# Binder contacts at the phosphate-binding loop of PhnN

The most distinctive residue of this site is a lysine. It closes a glycine-rich loop of the kind that cradles nucleotide phosphates in many kinases. The target is ribose 1,5-bisphosphate phosphokinase PhnN from Actinomycetes, and the binder is a minibinder of 89 residues. The structures and binding effects described here, however plausible, are computed, not measured.

Target sequence: MTERIGPGAFVAVVGASGVGKDALMAYARERSEAVAHFPRRVITRPSGPGEDHEPVTEEQFTAARERGELAVWWPAHGLRYGIPASADVAVGAGRVVVANVSRAVLDELAGRYQRLVVVRVTVSDEVRAQRLRARGREPEPGIGQRLARPDPAPGHQADTVIQNDGTLADGGDQLLRVILDAAGAPLATG

Starting binder sequence: MEKKYTIFELAKLLKKYNPELIYIVIHFPAFVLNIDPNDIPDKDPESFKDIKDEFTLEELVAFAEILKEDNPNDKEAEKIYKKLKKLLQ

Predicted structure:
């Protein structure tokens, strides 16, 4: 077994669709470039909304895996997702890597890096329903009931939970704080 | 009342009409189910088959608007939203 990579950290961001993960990460990226690296995920689909990823074919993805060019990878919904091995270089240089990953690879990441921080982003059921209701026709009362579902993995590992029910700055500052803490940046007191 | 679809029916319908819309088809069910799309296994079509809740195309378009607003500088998000909105017309 190789020793775990450090002295930097890996900040894994997880959470459901529509909770605002990408917006929070973009907010934090603009404010943490000195200490953080936000790798582009490698995905076996064309470019699409919500993410600036590296699109590859299935064959290209397999080749990258076989050449050790991915730090971790996971399948989801007929696609393949990977974090490029440049994440190892960044963590080895003392930086904080921030990436959206599957919960299925969290144990692998914990074994790979000296420091792993798991951030779960959530929104309340009411906010989820309100966001959809406010933008469309309101089929009262059906949409609220159809969105009232419990988190299917409520006990999933997370070091921090960000409930993103407020402004972008409210949630974004919380993520930024996690990144700065992981970088060893001094916290202001008082 | 407007025509309603299960999540599984929406996925099949949108894939039939425009393969580029499959991205939205992945994310809308994940939003409805309150799950991380990264955690949806390769057998997701089977998982969606048992969900009986029904939605309109207008509700799907409303979700696409949420996605677009979360990424205001993403031209691909805007393009996909406009394509999906056209299906209502």
């Amino acid at each position: 077994m190789t020793e775990r990579i450090g002295p930097g950290a890996f900040v894994a961001v997880v959470g459901a669709s529509g909770v605002g993960k990408d917006a929070l990460m973009a907010y934090a990226r603009e404010r943490s470039e000195a200490v953080a690296h936000f790798p582009r995920r490698v995905i076996t689909r064309p470019s699409g909304p919500g993410e600036d990823h590296e699109p590859v074919t299935e064959e290209q993805f397999t080749a990258a895996r076989e050449r050790g060019e991915l730090a971790v990878w996971w399948p989801a919904h007929g696609l393949r997702y990977g974090i490029p091995a440049s994440a190892d270089v960044a963590v080895g240089a003392g930086r904080v890597v921030v990436a959206n990953v599957s919960r299925a690879v969290l144990d692998e990441l914990a074994g790979r890096y000296q420091r792993l921080v798991v951030v779960r982003v959530t929104v309340s059921d009411e906010v989820r329903a309100q966001r959809l209701r406010a933008r469309g026709r309101e089929p009262e009362p059906g949409i609220g009931q159809r969105l009232a579902r419990p988190d299917p993995a409520p006990g999933h590992q997370a070091d921090t939970v960000i409930q993103n029910d407020g402004t972008l700055a409210d949630g974004g500052d919380q993520l930024l704080r996690v990144i700065l803490d992981a970088a060893g940046a001094p916290l202001a007191t008082g | 009342m407007e025509k309603k679809y299960t999540i599984f029916e929406l996925a099949k319908l949108l894939k039939k009409y425009n393969p580029e819309l499959i991205y939205i088809v992945i994310h809308f069910p994940a939003f409805v189910l309150n799950i991380d799309p990264n955690d949806i296994p390769d057998k997701d079509p089977e998982s969606f088959k048992d969900i009986k809740d029904e939605f309109t195309l207008e509700e799907l378009v409303a979700f696409a608007e949420i996605l677009k607003e979360d990424n205001p500088n993403d031209k691909e998000a805007e393009k996909i939203y406009k394509k999906l909105k056209k299906l209502l017309q």

That lysine is Lys21 of the target, and the loop before it runs from Gly15 to Gly20. Around it lie target arginines (Arg128, Arg131, Arg146), a greasy patch (Leu132, Ile143, Leu147) and a polar edge near Asn100 and Ser102. The binder covers this surface with helices 2 and 4 and the loop that follows helix 2. Each design below is compared with the working design, the best one so far.

## Helix 4 and the arginine-rich edge

The first design carries P29A + F63V. Binder Pro29, within helix 2, has no steady target contact, and Phe63, on helix 4, only grazes target Leu132. Within the binding region of the binder, P29A + F63V is predicted to favor binding to the target, and it becomes the working design. Ala29 still touches nothing and Val63 still grazes Leu132, while binder Asp70 gains contact with target Gly18. The contacts explain little; proline suits the middle of a helix poorly, so alanine may steady helix 2.

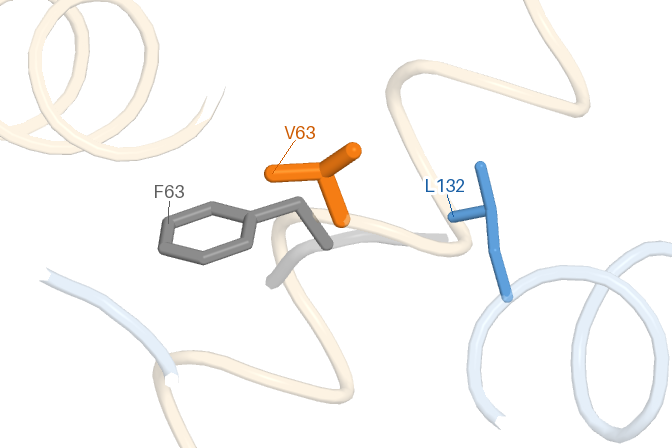
F63V on the binder beside target Leu132, with the old side chain in gray, the new one in orange and the target's residue in blue. Throughout, dashed lines are the polar contacts of just the one model drawn; a bond that most other predictions lack is treated as absent in the text.

The next design combines I24M + E58P + E59K. Ile24 and Glu58 make no steady contact. Glu59 forms a salt bridge with target Arg146, rests on Ile143 and hydrogen-bonds through its side chain to the backbone of Glu140. The I24M + E58P + E59K mutant should, by prediction, bind the target about as the working design does, so the working design stays. Lys59 keeps contact with Glu140 and Ile143 but loses the salt bridge. The contacts do not show what offsets that loss.

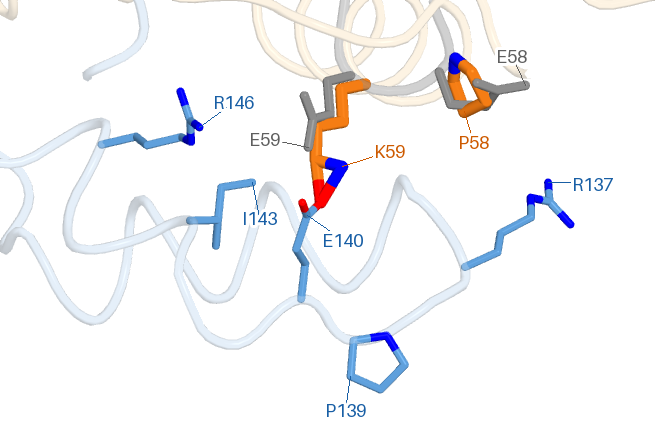
E59K and E58P on binder helix 4, near target Arg137, Pro139, Glu140, Ile143 and Arg146.

N34E + E54S changes two loop residues. Asn34 lies against target Arg128 and hydrogen-bonds through its side chain to the backbone of Arg149; Glu54 lightly meets Arg146. N34E + E54S may render the binder less potent than the working design, according to the prediction, and is not kept. Glu34 still reaches Arg128 but now sits close to target Asp125, and Ser54 touches Arg146 as lightly as before. Repulsion between the two acids is a likely cost.

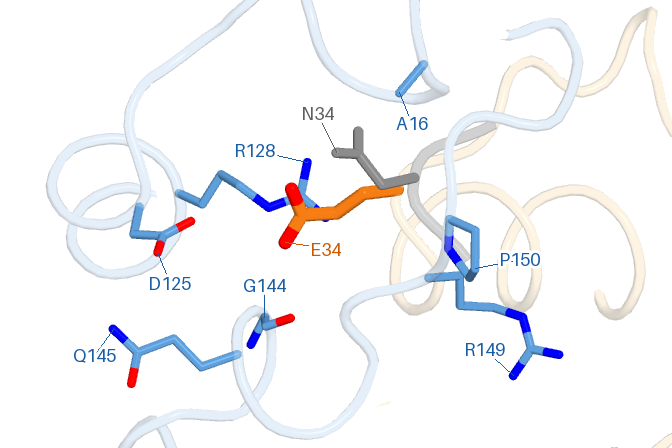
N34E on the binder, near target Asp125, Arg128 and Arg149.

## The glycine-rich loop and its rim

D42A + D70P pairs a loop change with one on helix 4. Asp42 lightly touches target His77 and Gly78. Asp70 rests on Gly18 and Gly20, hydrogen-bonds through its side chain to the backbone of Gly20, and shares a backbone-to-backbone hydrogen bond with Ala23. Predicted affinity class for D42A + D70P: strongly compromised, and the working design stands. Ala42 keeps its light contact, whereas Pro70 meets Asp22 and Ala23 without either hydrogen bond. Proline has no polar side chain and no backbone N–H to offer, which probably hurts here, though D42A is not tested separately.

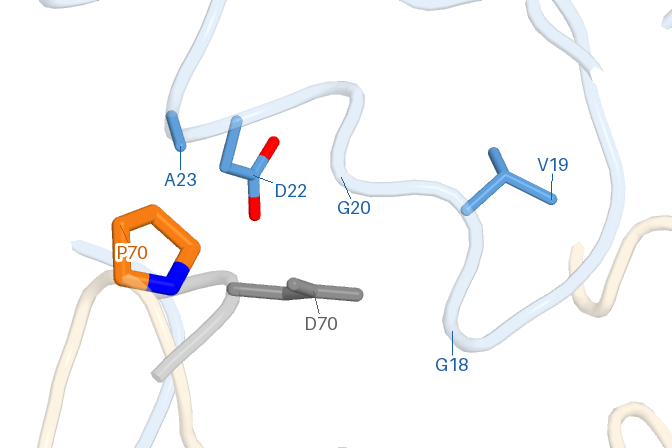
D70P on the binder, near target Gly18, Gly20, Asp22 and Ala23.

In A30E + E58L + N71D, Ala30 brushes target Ser17, Glu58 touches nothing steadily, and Asn71 brushes Asp22. Within the binding region of the binder, A30E + E58L + N71D is predicted to disfavor binding to the target, and it is set aside. Glu30 gains a hydrogen bond to target His77 and Leu58 lightly meets Arg137, but Asp71 now faces Asp22, an acid against an acid. That repulsion may contribute; binder Tyr23 also loses Arg45, and Phe31 loses Ser17.

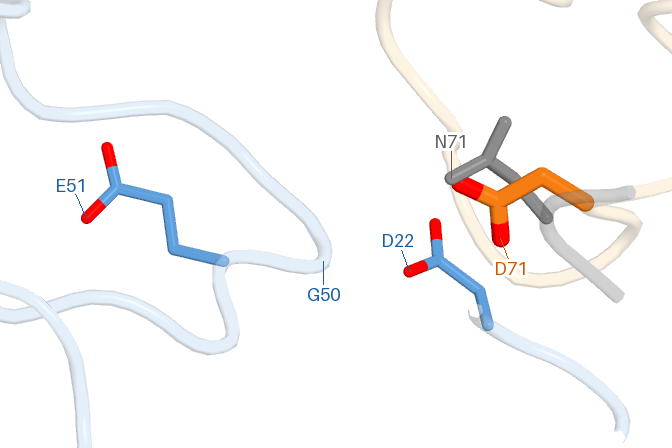
N71D on the binder, near target Asp22, Gly50 and Glu51.

F31M + V32H falls on helix 2. Phe31 rests on target Ser17 and Gly18, and its backbone hydrogen-bonds to Arg128; the backbone of Val32 hydrogen-bonds to Arg149. The F31M + V32H mutant should bind the target far less avidly than the working design, by prediction, and is not carried forward. Met31 keeps Ser17 and the backbone bond but loses Gly18. His32 hydrogen-bonds through its side chain to the backbone of Arg146 and touches Leu147 and Arg149. Losing the aromatic ring at 31 may matter, but the pair does not isolate it.

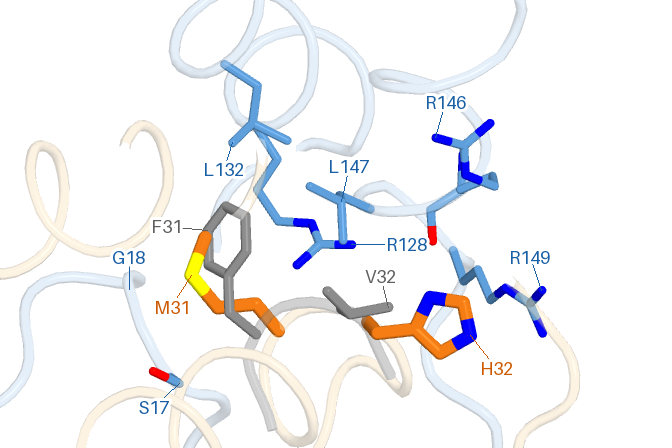
F31M and V32H on binder helix 2, near target Ser17, Gly18, Arg128, Arg146 and Arg149.

Y23W + A62Q + E76H spans three helices. Tyr23 lies against target Arg45 and Leu79, Ala62 against Arg135, and Glu76 lightly against Pro49. Y23W + A62Q + E76H may render the binder less potent than the working design, on the model's prediction, and is dropped. Trp23 finds no steady contact, Gln62 only skims Leu132, Arg135 and Ile143, and His76 skims Ser47 and Gly48. The bulkier tryptophan seems not to fit where tyrosine does.

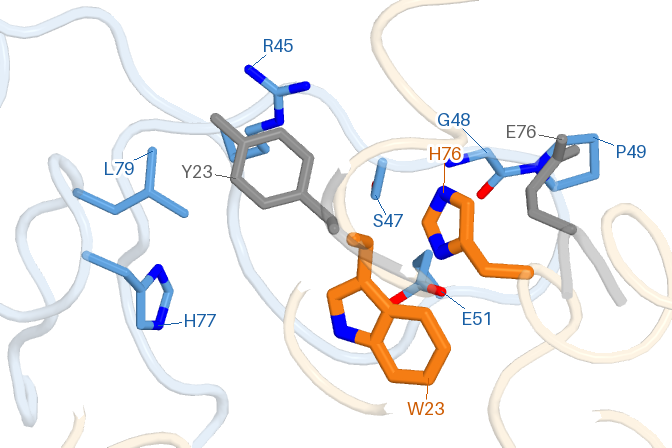
Y23W and E76H on the binder, near target Arg45, Pro49, His77 and Leu79.

## Ser17 and the neighboring arginines

H27Q + F31G returns to helix 2. His27 grazes target Ser17, while Phe31 rests on Ser17 and Gly18 and holds Arg128 through its backbone. Predicted affinity class for H27Q + F31G: severely compromised, leaving the working design unchanged. The model no longer places the binder dependably, so no new contacts can be read. Glycine removes the ring entirely and makes a helix more flexible, which may be part of the cause.

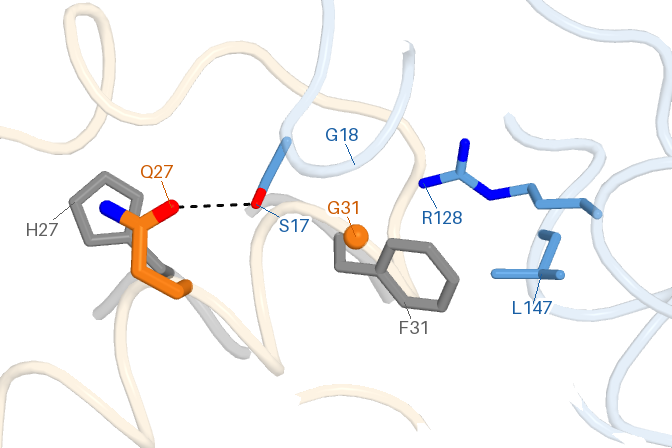
F31G and H27Q on binder helix 2, near target Ser17, Gly18, Arg128 and Leu147.

V61P + L67Q changes helix 4 twice. Val61 has no steady target contact, and Leu67 grazes Ser17 and Gly18. Within the binding region of the binder, V61P + L67Q is predicted to disfavor binding strongly, and it is not kept. Gln67 actually gains a hydrogen bond to target Ser17, and Pro61 touches nothing. A proline inside helix 4 may disturb the helix itself, a cost that target contacts would not reveal.

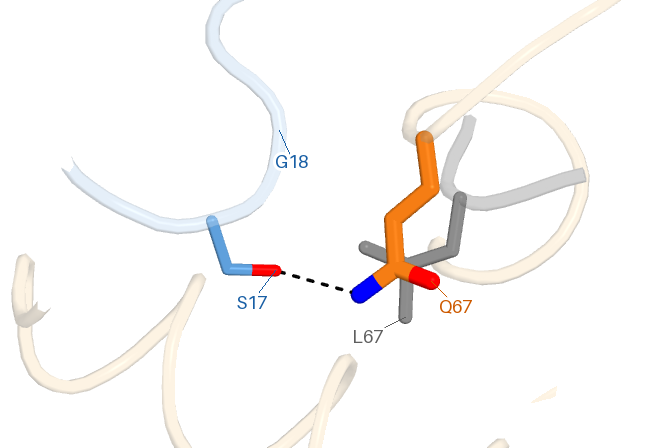
L67Q on binder helix 4, near target Ser17 and Gly18.

In P37T + I66D, Pro37 rests on target Ser17 and its backbone hydrogen-bonds to His77, while Ile66 lies against Arg131, Leu132 and Arg135. The P37T + I66D mutant should bind the target less avidly than the working design, by prediction, and goes no further. Thr37 only skims Ser17, Ala76 and His77. Asp66 forms a salt bridge with Arg131 but gives up Leu132 and Arg135. The new charge pair apparently does not repay the contacts lost across both positions.

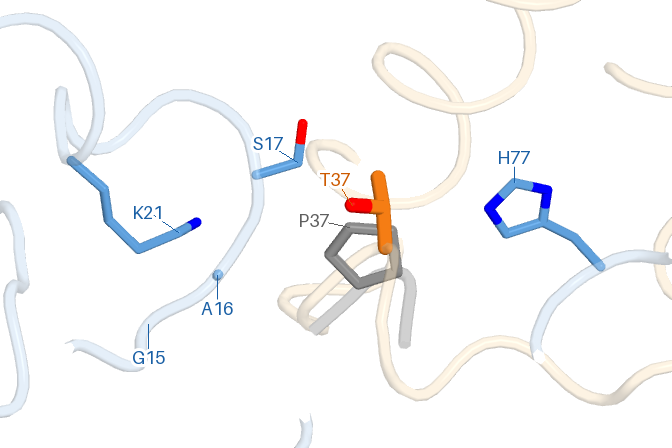
P37T on the binder loop, near target Ala16, Ser17 and His77.

## The His77 edge and the Leu147 patch

D42S + V63F revisits two positions. Asp42 grazes target His77 and Gly78, and Val63 grazes Leu132. D42S + V63F may render the binder more potent than the working design, the prediction says, and it becomes the new working design. Ser42 still grazes His77, and Phe63 now rests on Ser17. Binder Asp36 also gains a hydrogen bond to target Asn100. The larger ring's reach to Ser17 may help, but the two changes are not separated.

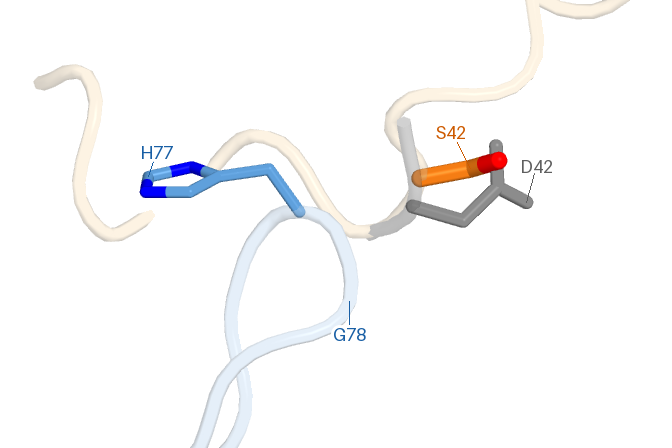
D42S on the binder loop, near target His77 and Gly78.

A30G + L33Y + N34D rebuilds the end of helix 2. Ala30 grazes target Ala16 and Ser17, Leu33 grazes Arg149, and Asn34 lies against Arg128. Predicted affinity class for A30G + L33Y + N34D: improved, and this is now the working design. The pose shifts. Tyr33 meets target Pro139, Ile143 and Leu147, while Asp34 forms salt bridges with Arg120 and Arg128 and a hydrogen bond to Thr122. An acid facing two arginines is a plausible gain, though the three changes arrive together.

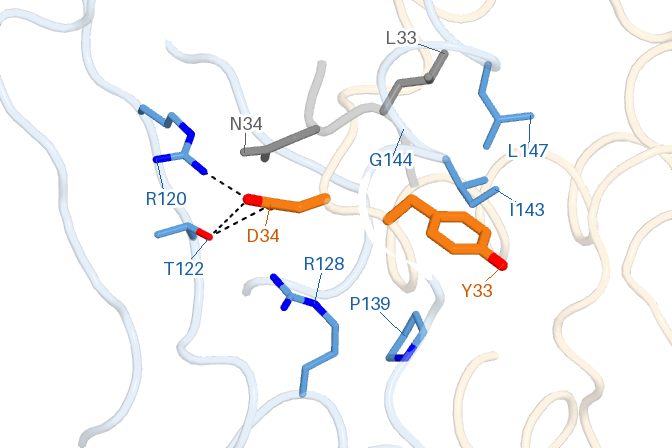
N34D and L33Y on the binder, near target Arg120, Thr122, Arg128, Pro139, Ile143 and Leu147.

In P41W + K43H + A77L, Pro41 shares a backbone-to-backbone hydrogen bond with target His77 and rests on Ala148; Lys43 lies against His77, and Ala77 against Pro49. Within the binding region of the binder, P41W + K43H + A77L is predicted to disfavor binding to the target, and the working design remains. Trp41 keeps its backbone bond and adds contacts with Arg149 and Pro150, while His43 and Leu77 hold their old partners. The changed positions do not explain the result; small losses appear elsewhere, as at binder Leu67 with Ser17.

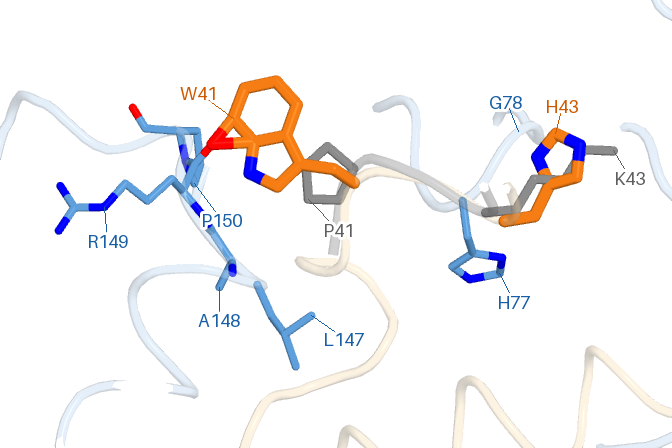
P41W and K43H on the binder, near target His77, Ala148, Arg149 and Pro150.

## Helix 2, helix 3 and the connecting loops

F31Y + F48M + A62P alters three helices. Phe31 now rests on target Ser17, Gly18, Val19, Arg128 and Leu132, with its backbone bonded to Arg128; Phe48 lies against Leu147, and Ala62 against Leu132. The F31Y + F48M + A62P mutant should bind the target far less avidly than the working design, by prediction, and is rejected. Tyr31 meets only Arg131, Met48 skims Leu147, and Pro62 touches nothing. The added hydroxyl may suit this partly greasy spot poorly, but a proline in helix 4 could also be to blame.

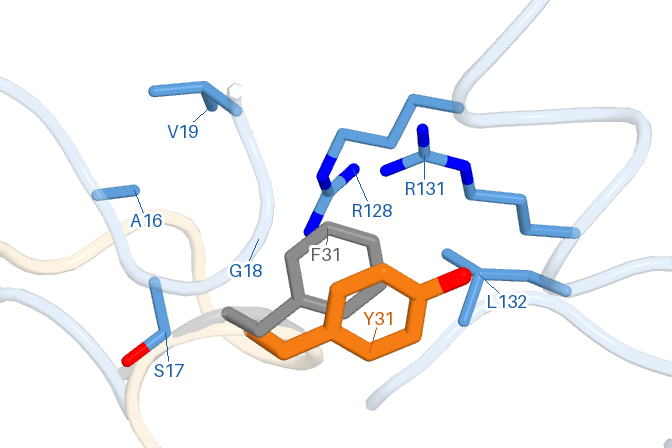
F31Y on binder helix 2, near target Ser17, Gly18, Val19, Arg128, Arg131 and Leu132.

K52H + E59I touches a loop and helix 4. Lys52 grazes target Glu140, and Glu59 forms a salt bridge with Arg137. K52H + E59I may render the binder less potent than the working design, as predicted, and is not adopted. His52 loses its contact, and Ile59 swaps the salt bridge for Leu132. The lost charge pair may cost something, yet E59K also lost one without a clear predicted penalty, so the cause stays open.

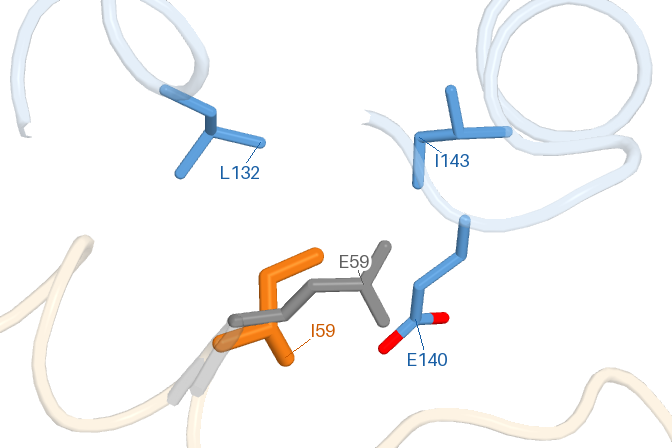
E59I on binder helix 4, near target Leu132, Glu140 and Ile143, with the old binder laid onto the new pose.

F31I + F48I replaces two aromatic residues: Phe31, with its broad contact from target Ser17 to Leu132, and Phe48, against Leu147. Predicted affinity class for F31I + F48I: heavily compromised, so the working design holds. Ile31 keeps only Ser17 and Gly18, without the backbone bond to Arg128, and Ile48 skims Leu147. The smaller side chains probably cover less of the target.

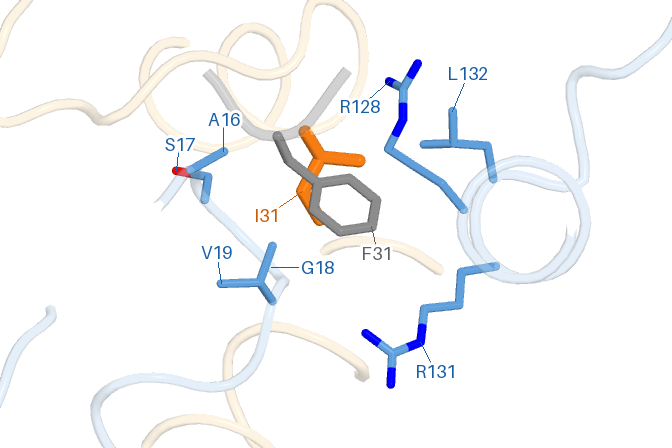
F31I on binder helix 2, near target Ser17, Gly18, Val19, Arg128 and Leu132.

D36V + D53Y changes two loop acids. Asp36 hydrogen-bonds through its side chain to the backbone of target Gly15 and to Asn100. Asp53 rests on Pro139 and Glu140 and hydrogen-bonds to the backbone of Glu140, despite the like charge nearby. Within the binding region of the binder, D36V + D53Y is predicted to disfavor binding by a wide margin, and it is not kept. Val36 still touches Gly15, and Tyr53 moves to Arg146. Valine's side chain cannot hydrogen-bond, a likely part of the loss.

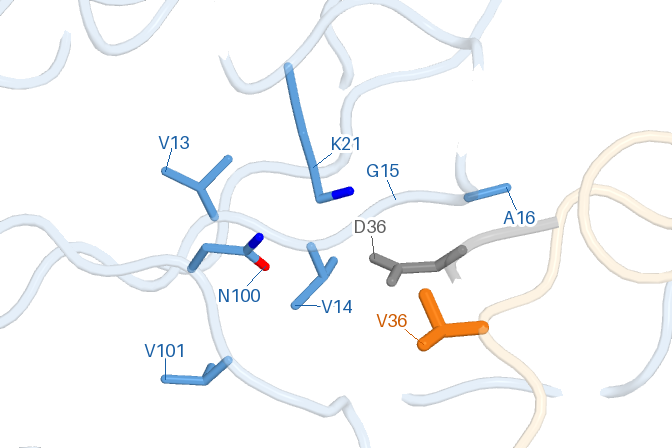
D36V on the binder loop, near target Gly15 and Asn100.

## What this target wants from a binder

The best design overall is the one carrying A30G + L33Y + N34D on top of the earlier accepted changes. It is predicted to bind far better than the starting design.

Final binder sequence: MEKKYTIFELAKLLKKYNPELIYIVIHFAGFVYDIDPNDIPSKDPESFKDIKDEFTLEELVAFAEILKEDNPNDKEAEKIYKKLKKLLQ

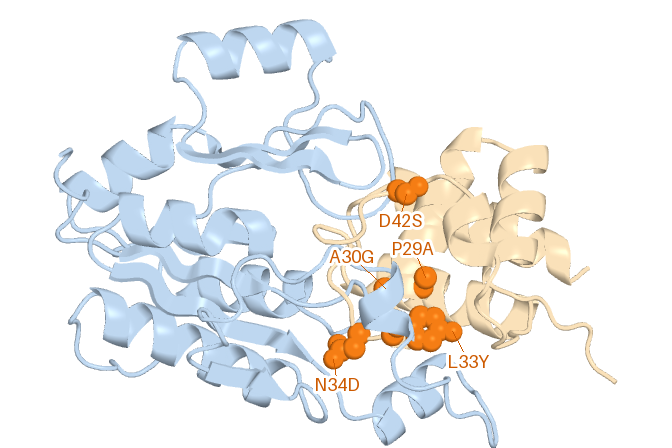
The whole final complex, with the target in pale blue, the binder in pale orange and the side chains that differ from the start as orange spheres.

The predictions favor phenylalanine at binder position 31, against the glycine-rich loop, Arg128 and Leu132. Methionine, glycine, tyrosine and isoleucine there all belong to designs predicted to be far worse, though each came with another change. Position 34 favors a short acid facing Arg120 and Arg128; the longer glutamate appears in a weaker design. Tyr33 offers an aromatic surface to Pro139, Ile143 and Leu147, and Phe48 adds to the cover over Leu147.

Polar side chains matter where they meet the loop's backbone: Asp36 at Gly15 and Asp70 at Gly20 are both worth keeping. Tyr23, Pro37 and Ile66 also look better left alone, with the same caution about combined changes. Position 59 tolerates lysine in one combination, while position 63 remains unsettled, since both valine and phenylalanine arrive in improved designs.

What the predictions disfavor is proline at positions 61, 62 and 70 of helix 4, small or flexible replacements for Phe31, and new acids near target Asp22 or Asp125. An added contact is no guarantee either: Gln67, Asp66 and Trp41 each gain one in designs that are predicted to bind less well.